# Side-chain substitutions in a minibinder against a gammaproteobacterial nucleotidyltransferase

The binder covered a surface of the nucleotidyltransferase made mostly of loops, with exposed proline, leucine, histidine and tryptophan side chains next to an acidic helix. All structures and binding effects described here came from calculation, and none from experiment.

Target sequence: MTLPETSPQADQFGLPAHAIGCLKALFEKYPEIEKVTLYGSRAKGNYRHNSDIDLMLTAPTLSWRRFNNLELEIDDLLLPWKVDLALQHQVENQDLLEHVERVGVRVL

Starting binder sequence: HLSEEEERRLREREMWEWYERWLEAWRRIFEILRERGIDLDKLRKLGESEGEYYHDDYLMRFRYRYGDRVITLEVEMDRDGNAIIRIR

The 88-residue binder laid its first helix across the target's N-terminal segment, the loop carrying H49 and N50, and the loop from L78 to W81. A binder loop reached target E71 and D75 on the acidic helix, and the binder's strands met target N50 and L78. Each trial was made from the running best and compared with it, beginning with this design. All substitutions were in the binder.

## Trial 1: W18V

Binder W18, in the first helix, lay against target H49, N50 and P80 before it was changed to valine. The predicted effect was strongly negative, and the starting design remained the running best. No reliable bound arrangement emerged. Valine was probably too short to bridge these target loops, and its branched side chain is also less suited to a helix.

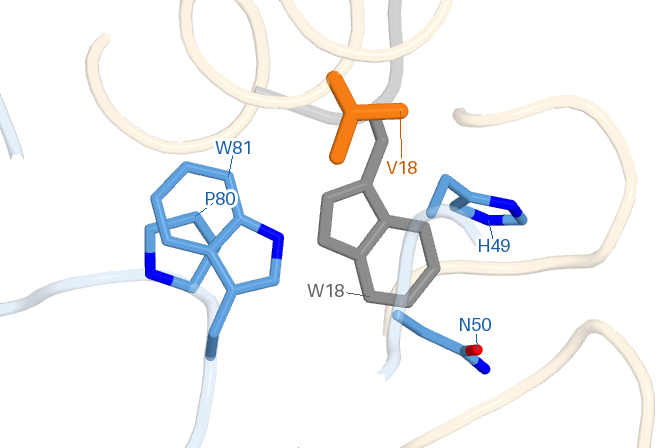
W18V beside target H49, N50, P80 and W81, with the old side chain in gray, the new one in orange and target residues in blue. Each close-up shows one of several predicted models, with close polar atoms joined by dashes; some don't hold up in repeat predictions, and the text doesn't count them.

## Trial 2: W18F/E48R/L73F

The same tryptophan became phenylalanine. Binder E48, a loop residue near the like-charged target E71, became arginine, and L73, in the binder's third strand with no lasting target contact, became phenylalanine. Together they had a negative predicted effect and were dropped. F18 touched target H49, P80 and W81 but not N50, binder R48 formed a salt bridge with target E71, and F73 stayed out of contact. The smaller ring at position 18 may have outweighed the better charge pairing, though the substitutions were not separated.

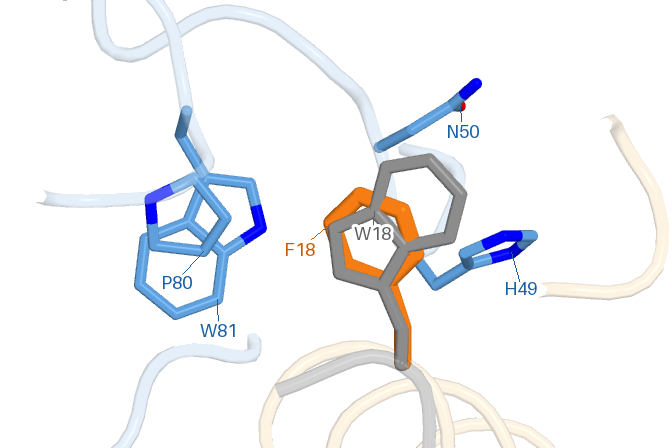
W18F with target H49, N50, P80 and W81.

## Trial 3: W22L/G47K

Leucine replaced binder W22, a helix residue that hydrogen-bonded to the backbone of target L78 and rested on L78, L79 and P80. Lysine replaced the binder's loop residue G47, which grazed target L72 and D75. The predicted effect was strongly negative, so neither was kept. The binder could not be placed with confidence. Losing the indole's broad face and hydrogen-bond donor was a plausible cause, although removing glycine could also have strained the loop.

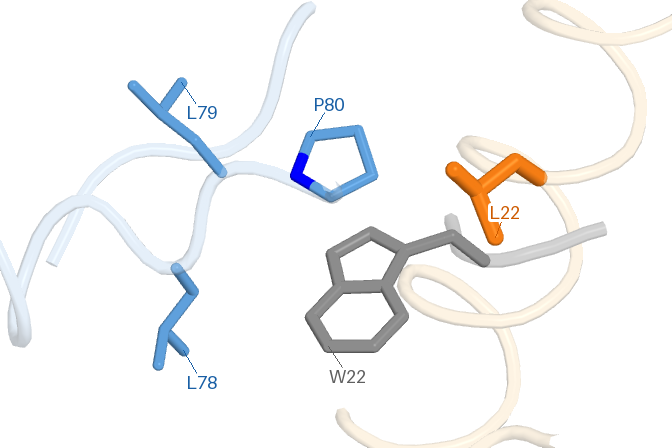
W22L with target L78, L79 and P80.

## Trial 4: Y58V

Binder Y58, in the second strand, only brushed target P80 and K82. Changing it to valine had a positive predicted effect, and this variant became the running best. V58 was only marginally in contact with target P80, but the binder shifted. Its E12, M15 and Y19 gained contacts with target D11, H49 and A19, respectively, while its R11 left target G45 and Y47 and its E14 left target H49. Removing a bulky, little-used ring may have let the helix settle into a better position.

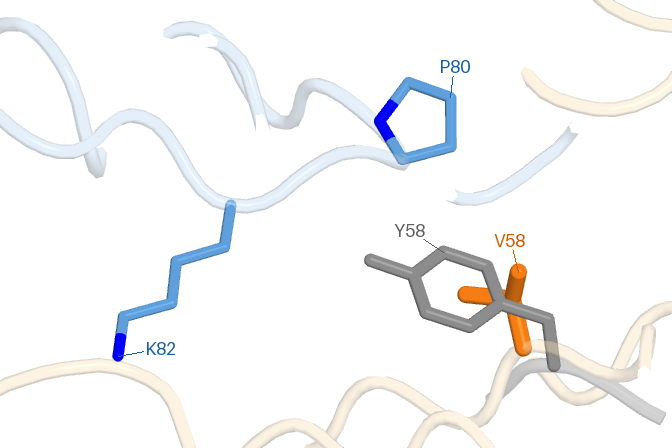
Y58V with target P80 and K82.

## Trial 5: M15T/Y19K/D56N

In the binder helix, M15 touched target P16 and H49, while Y19 sat among target P16, H18, A19, L79, P80 and W81 and hydrogen-bonded to H18. They became threonine and lysine, and binder D56, in a loop skirting target R48, H49 and N50, became asparagine. The set was discarded after a strongly negative predicted effect. No dependable complex was obtained. Placing a charge in the tyrosine's largely nonpolar site was a likely cost, and shortening M15 may have added to it.

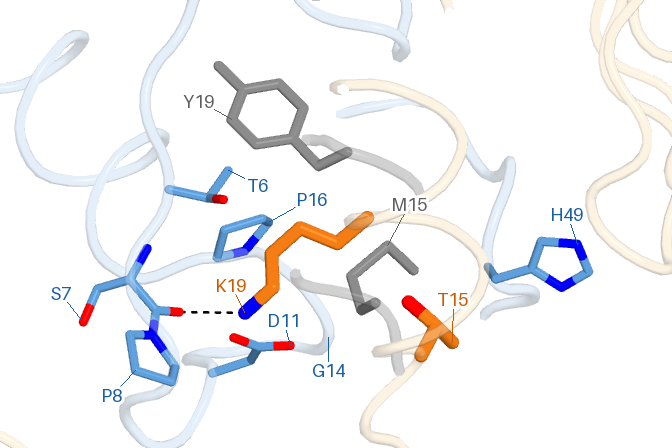
Y19K and M15T with target residues including P8, D11, G14, P16 and H49.

## Trial 6: L23I

Binder L23, a helix residue at the fringe of target H18, was exchanged for its isomer isoleucine. The predicted effect was about neutral, and leucine stayed. I23 made the same glancing contact, suggesting that the branching of this side chain mattered little to the interface.

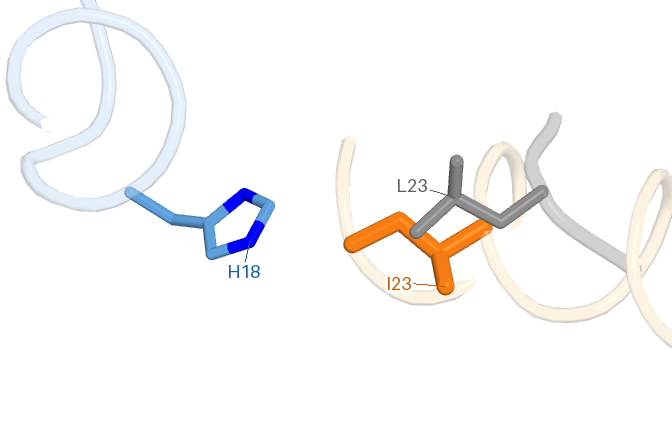
L23I with target H18.

## Trial 7: W16I/W18Q/Y19I

This trial replaced three aromatic residues of the binder helix. W16 had rested on target P16, W18 on target H49, P80 and W81, and Y19 between the target's P16 and P80 regions. The predicted effect was strongly negative, leaving the running best unchanged. The variant had no well-defined position on the target. Isoleucine and glutamine probably could not replace the flat surfaces that aromatic rings offer to prolines, but the share of each substitution was unresolved.

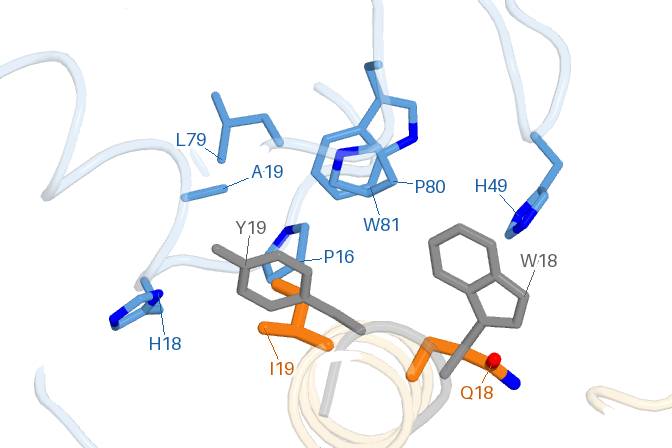
Y19I and W18Q laid onto the earlier design's pose, with target P16, H18, A19, H49, L79, P80 and W81.

## Trial 8: E12L/E48K/H55F

Binder E12, in the helix, touched the like-charged target D11, and binder E48 lay near target E71. They became leucine and lysine, while the binder's loop residue H55, whose backbone hydrogen-bonded to target N50, became phenylalanine. A strongly negative predicted effect ruled out the combination. No trustworthy binding mode was found. The earlier contacts did not explain this, since like-charge pairings were removed and the H55 bond did not directly involve its side chain.

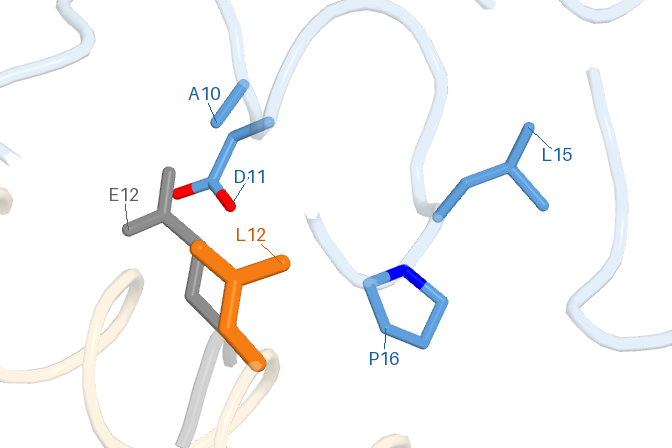
E12L with target A10, D11, L15 and P16.

## Trial 9: W22F/E48R/V58H

Phenylalanine replaced binder W22, which bonded to the backbone of target L78 and covered L79 and P80. Binder E48, near target E71, became arginine, and binder V58, just within reach of target P80, became histidine. The predicted effect was strongly negative, and none was carried forward. The binder's placement was uncertain. Phenylalanine could not donate the tryptophan's hydrogen bond, and histidine returned a ring to position 58, so either might have contributed.

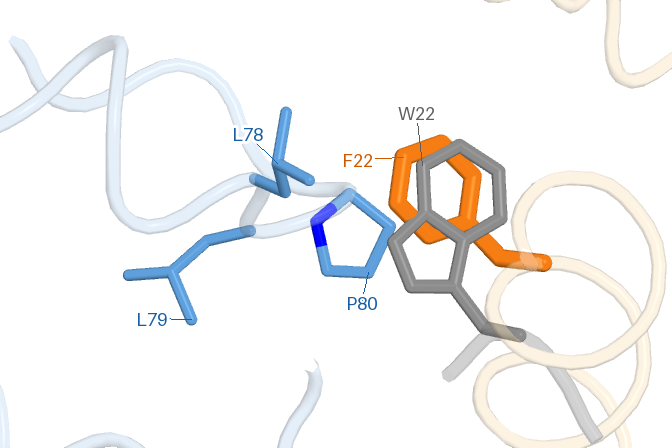
W22F with target L78, L79 and P80.

## Trial 10: W22Y

Here binder W22 alone was changed, putting tyrosine against the target's L78 to P80 stretch. The predicted effect was negative, and tryptophan was retained. Y22 still hydrogen-bonded to the backbone of target L78 and touched L78, L79 and P80. Binder M60 gained contact with target P80, while binder Y19 lost target L79. An aromatic donor seemed able to preserve the binding mode, but the larger indole probably fitted this loop better.

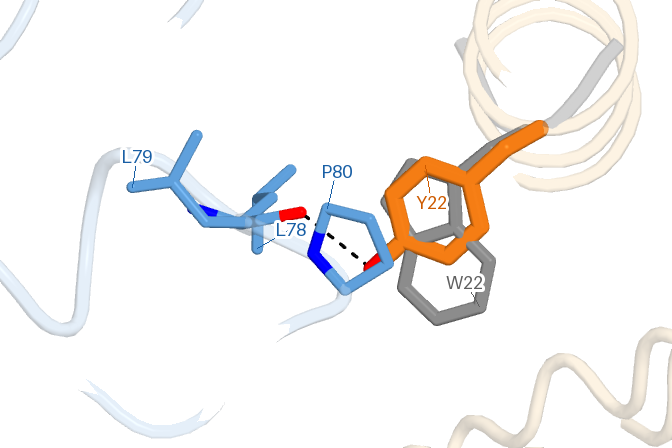
W22Y with target L78, L79 and P80.

## Trial 11: K45E

Binder K45 formed salt bridges from its loop to target D75 and D76. Reversing its charge with glutamate gave a negative predicted effect, so lysine stayed. E45 touched target D75 and lay close to the negative charges of D75 and D76. The backbone hydrogen bond from binder S49 to target D75 also disappeared. Repulsion probably loosened this loop from the acidic helix.

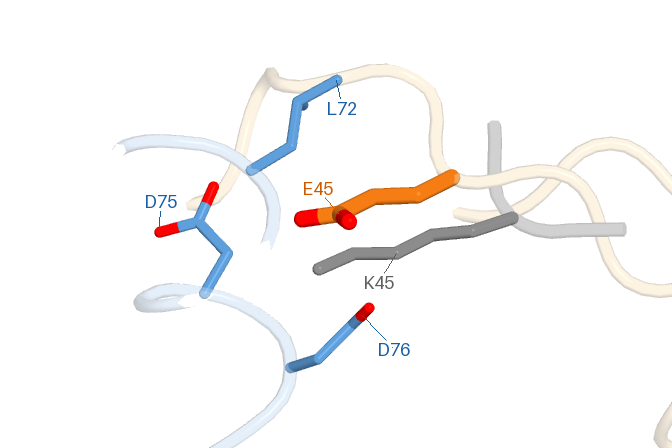
K45E with target L72, D75 and D76.

## Trial 12: Y19H

Histidine replaced binder Y19, which hydrogen-bonded to target H18 and also contacted target P16, A19, L79, P80 and W81. On its own, this substitution had a strongly negative predicted effect and was rejected. The calculation gave no convincing complex. Although histidine is aromatic and can form hydrogen bonds, it was probably too short and too polar to fill the space between these target segments.

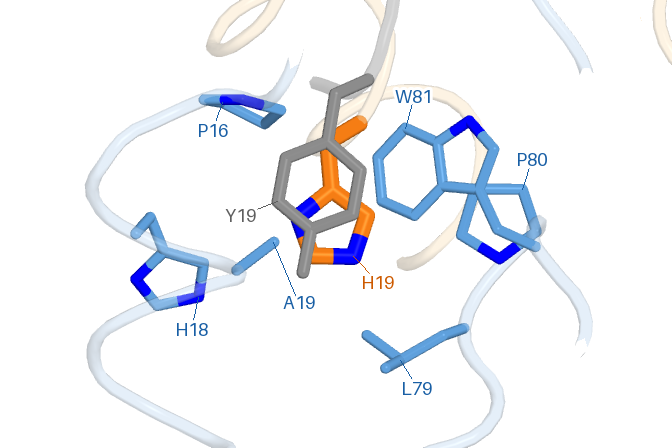
Y19H with target P16, H18, A19, L79, P80 and W81.

## Trial 13: M15H/G47T/Y53D

Binder M15, against target P16 and H49, became histidine, and binder G47, grazing target D75, became threonine. Aspartate replaced Y53 in the binder's first strand, which lay on target W81 and K82 and bonded to the K82 backbone. The predicted effect was strongly negative, and the running best stood. H15 touched target G14 and P16 but not H49, and T47 still only grazed target D75. D53 exchanged the tyrosine's contacts for a hydrogen bond to target N50. Lost packing at binder positions 15 and 53 was a reasonable explanation, though neither was tested alone.

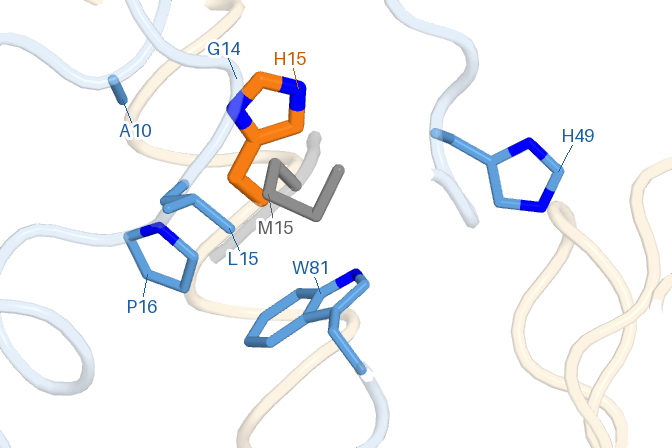
M15H with target A10, G14, L15, P16, H49 and W81.

## Trial 14: E20M/E48R/F62R

Binder E20, a helix residue with no regular target contact, became methionine. Arginines replaced binder E48, near target E71, and binder F62, which rested on target L78 from the second strand. The predicted effect was positive, and all three entered the running best.

Binder R48 formed a salt bridge with target E71 and lay against L72. Binder R62 kept contact with target L78 while adding a salt bridge to D76 and a hydrogen bond to the D75 backbone. M20 had no steady partner. Elsewhere, binder M15 gained target W81 and binder F30 lost target L78. Better charge matching along the acidic helix was the likely benefit. However, E48R had also appeared in rejected combinations, and no single substitution could be credited.

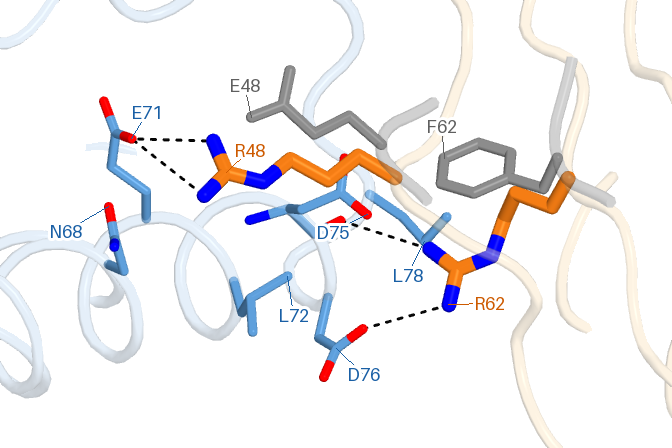
E48R and F62R with target N68, E71, L72, D75, D76 and L78.

## Trial 15: E12Q/Y53R/R79E

Binder E12, beside target D11, became glutamine, and binder Y53, on target W81 and K82, became arginine. The binder's loop residue R79, touching target H49, became glutamate. These were set aside because their predicted effect was negative. Q12 only skimmed target P8 and D11, R53 had no lasting contact, and E79 still touched target H49. Loss of the tyrosine's packing may have been responsible, perhaps compounded by placing a positive charge near target K82.

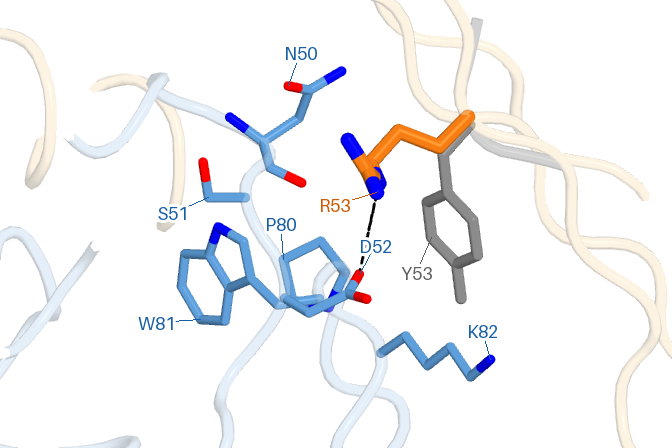
Y53R with target N50, S51, D52, P80, W81 and K82.

## Trial 16: R9E

Binder R9, early in the helix, had no consistent contact with the target. Its change to glutamate had an essentially neutral predicted effect and was not adopted. E9 also stayed clear of the target, although binder R27 gained contact with target M1. The position probably lay too far from the interface for its charge to matter much.

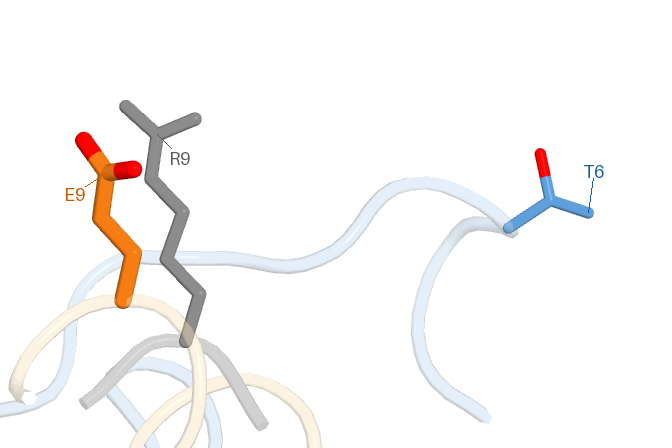
R9E with target T6.

## Trial 17: W26I/G51I

Isoleucines replaced binder W26, a helix residue on target L78, and binder G51, a first-strand residue without a steady target partner. With a positive predicted effect, this variant became the running best. I26 still touched target L78, and I51 reached target W81 and K82. Binder F30 regained target L78 and binder E12 bonded to the backbone of target D11, while binder W18 and Y53 lost contact with target W81. The smaller residue at 26 may have made room around target L78, while isoleucine at 51 offered nonpolar surface and a shape suited to strands. Their contributions were not separated.

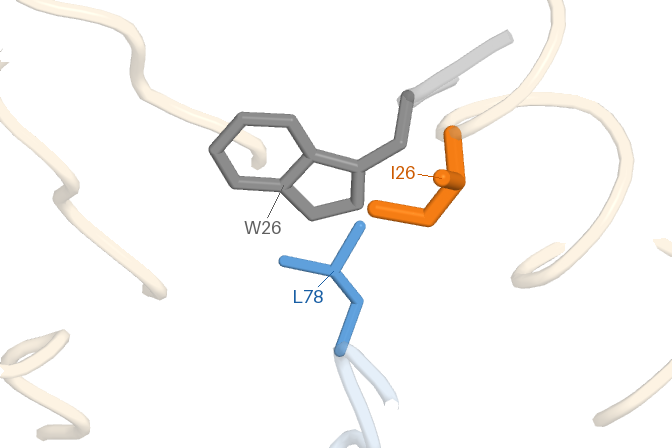
W26I with target L78.

## Trial 18: W18Y

Binder W18, now lying against target H49 and P80, was changed to tyrosine. The predicted effect was negative, so tryptophan remained. Y18 touched target H49 and W81 but lost P80. Contacts also moved along the binder helix: W16 traded target P8 for P4, and E12 lost target A10 and its bond to the D11 backbone. Taken with the earlier variants at position 18, this suggested that the full indole was best able to span target H49 and P80.

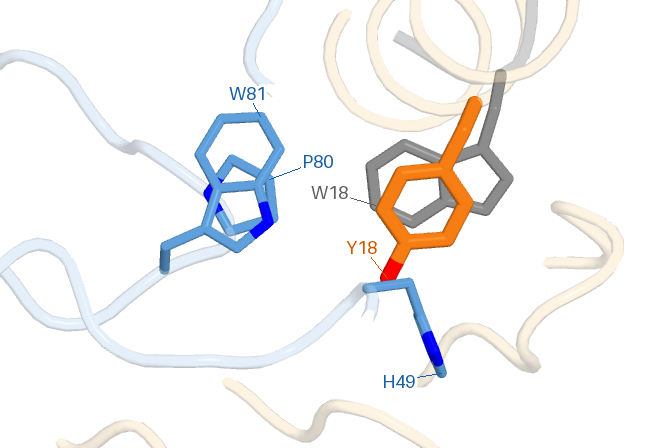
W18Y with target H49, P80 and W81.

## Trial 19: R36H/I51R/D57N

Arginine replaced binder I51, which rested on target W81 and K82. Binder R36 in the helix and D57 in the second strand, neither in regular target contact, became histidine and asparagine. Overall the predicted effect was about neutral, and the running best was kept. R51 still touched target W81 and hydrogen-bonded to the backbone of target L79. N57 brushed target N50, and H36 remained out of contact. Binder Y53 exchanged a hydrogen bond to target D52 for one to the P80 backbone. The new polar contacts may have roughly offset those lost.

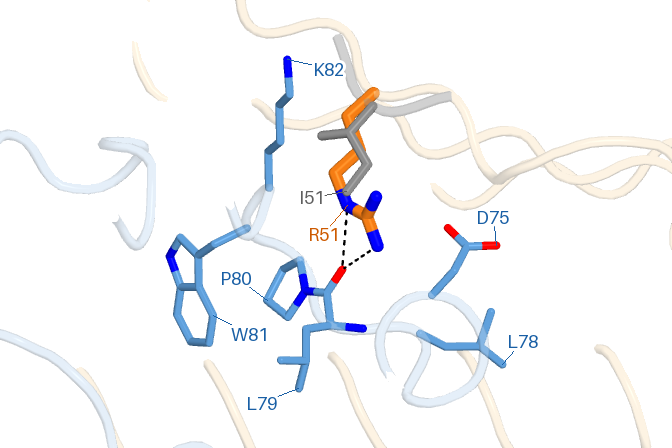
I51R with target D75, L78, L79, P80, W81 and K82.

## The design carrying E20M/W26I/E48R/G51I/Y58V/F62R

The best design overall came from trial 17 and included the substitutions kept in trials 4 and 14. Relative to the start, their combined predicted effect was strongly positive, and the interface was modelled with confidence.

Final binder sequence: HLSEEEERRLREREMWEWYMRWLEAIRRIFEILRERGIDLDKLRKLGRSEIEYYHDDVLMRRRYRYGDRVITLEVEMDRDGNAIIRIR

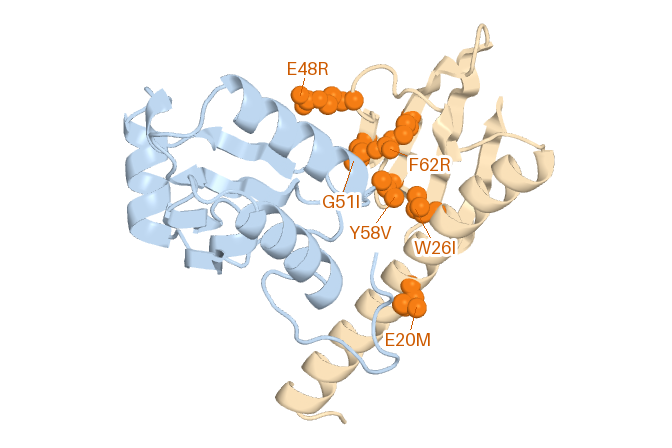
The whole final complex, with the target in pale blue, the binder in pale orange and the side chains that differ from the start as orange spheres.

## What this target wanted from a binder

The predictions favored large aromatic side chains on the binder helix around target P80. Binder W18 spanned target H49 and P80, binder Y19 lay between target P16 and W81 while bonding to H18, and binder W22 covered target L79 and P80 while bonding to the L78 backbone. At each position, even a lone change to another aromatic residue lowered predicted binding.

Opposite target E71, D75 and D76, the predictions favored positive charge, supplied by binder K45, R48 and R62, with binder S49 adding hydrogen bonds. The evidence was most direct for K45, because the arginines were introduced as part of a group.

Around this core, the predictions preferred valine to tyrosine at binder position 58. With support only from combined substitutions, they also favored isoleucines at binder positions 26 and 51, methionine at 15 against target P16 and H49, and tyrosine at 53 beside target K82. Binder positions 9 and 23 tolerated the changes tried. The predictions argued against shrinking the central aromatic residues, placing negative charge opposite target D75 and D76, and combinations that put a charged side chain in place of binder Y19 or Y53.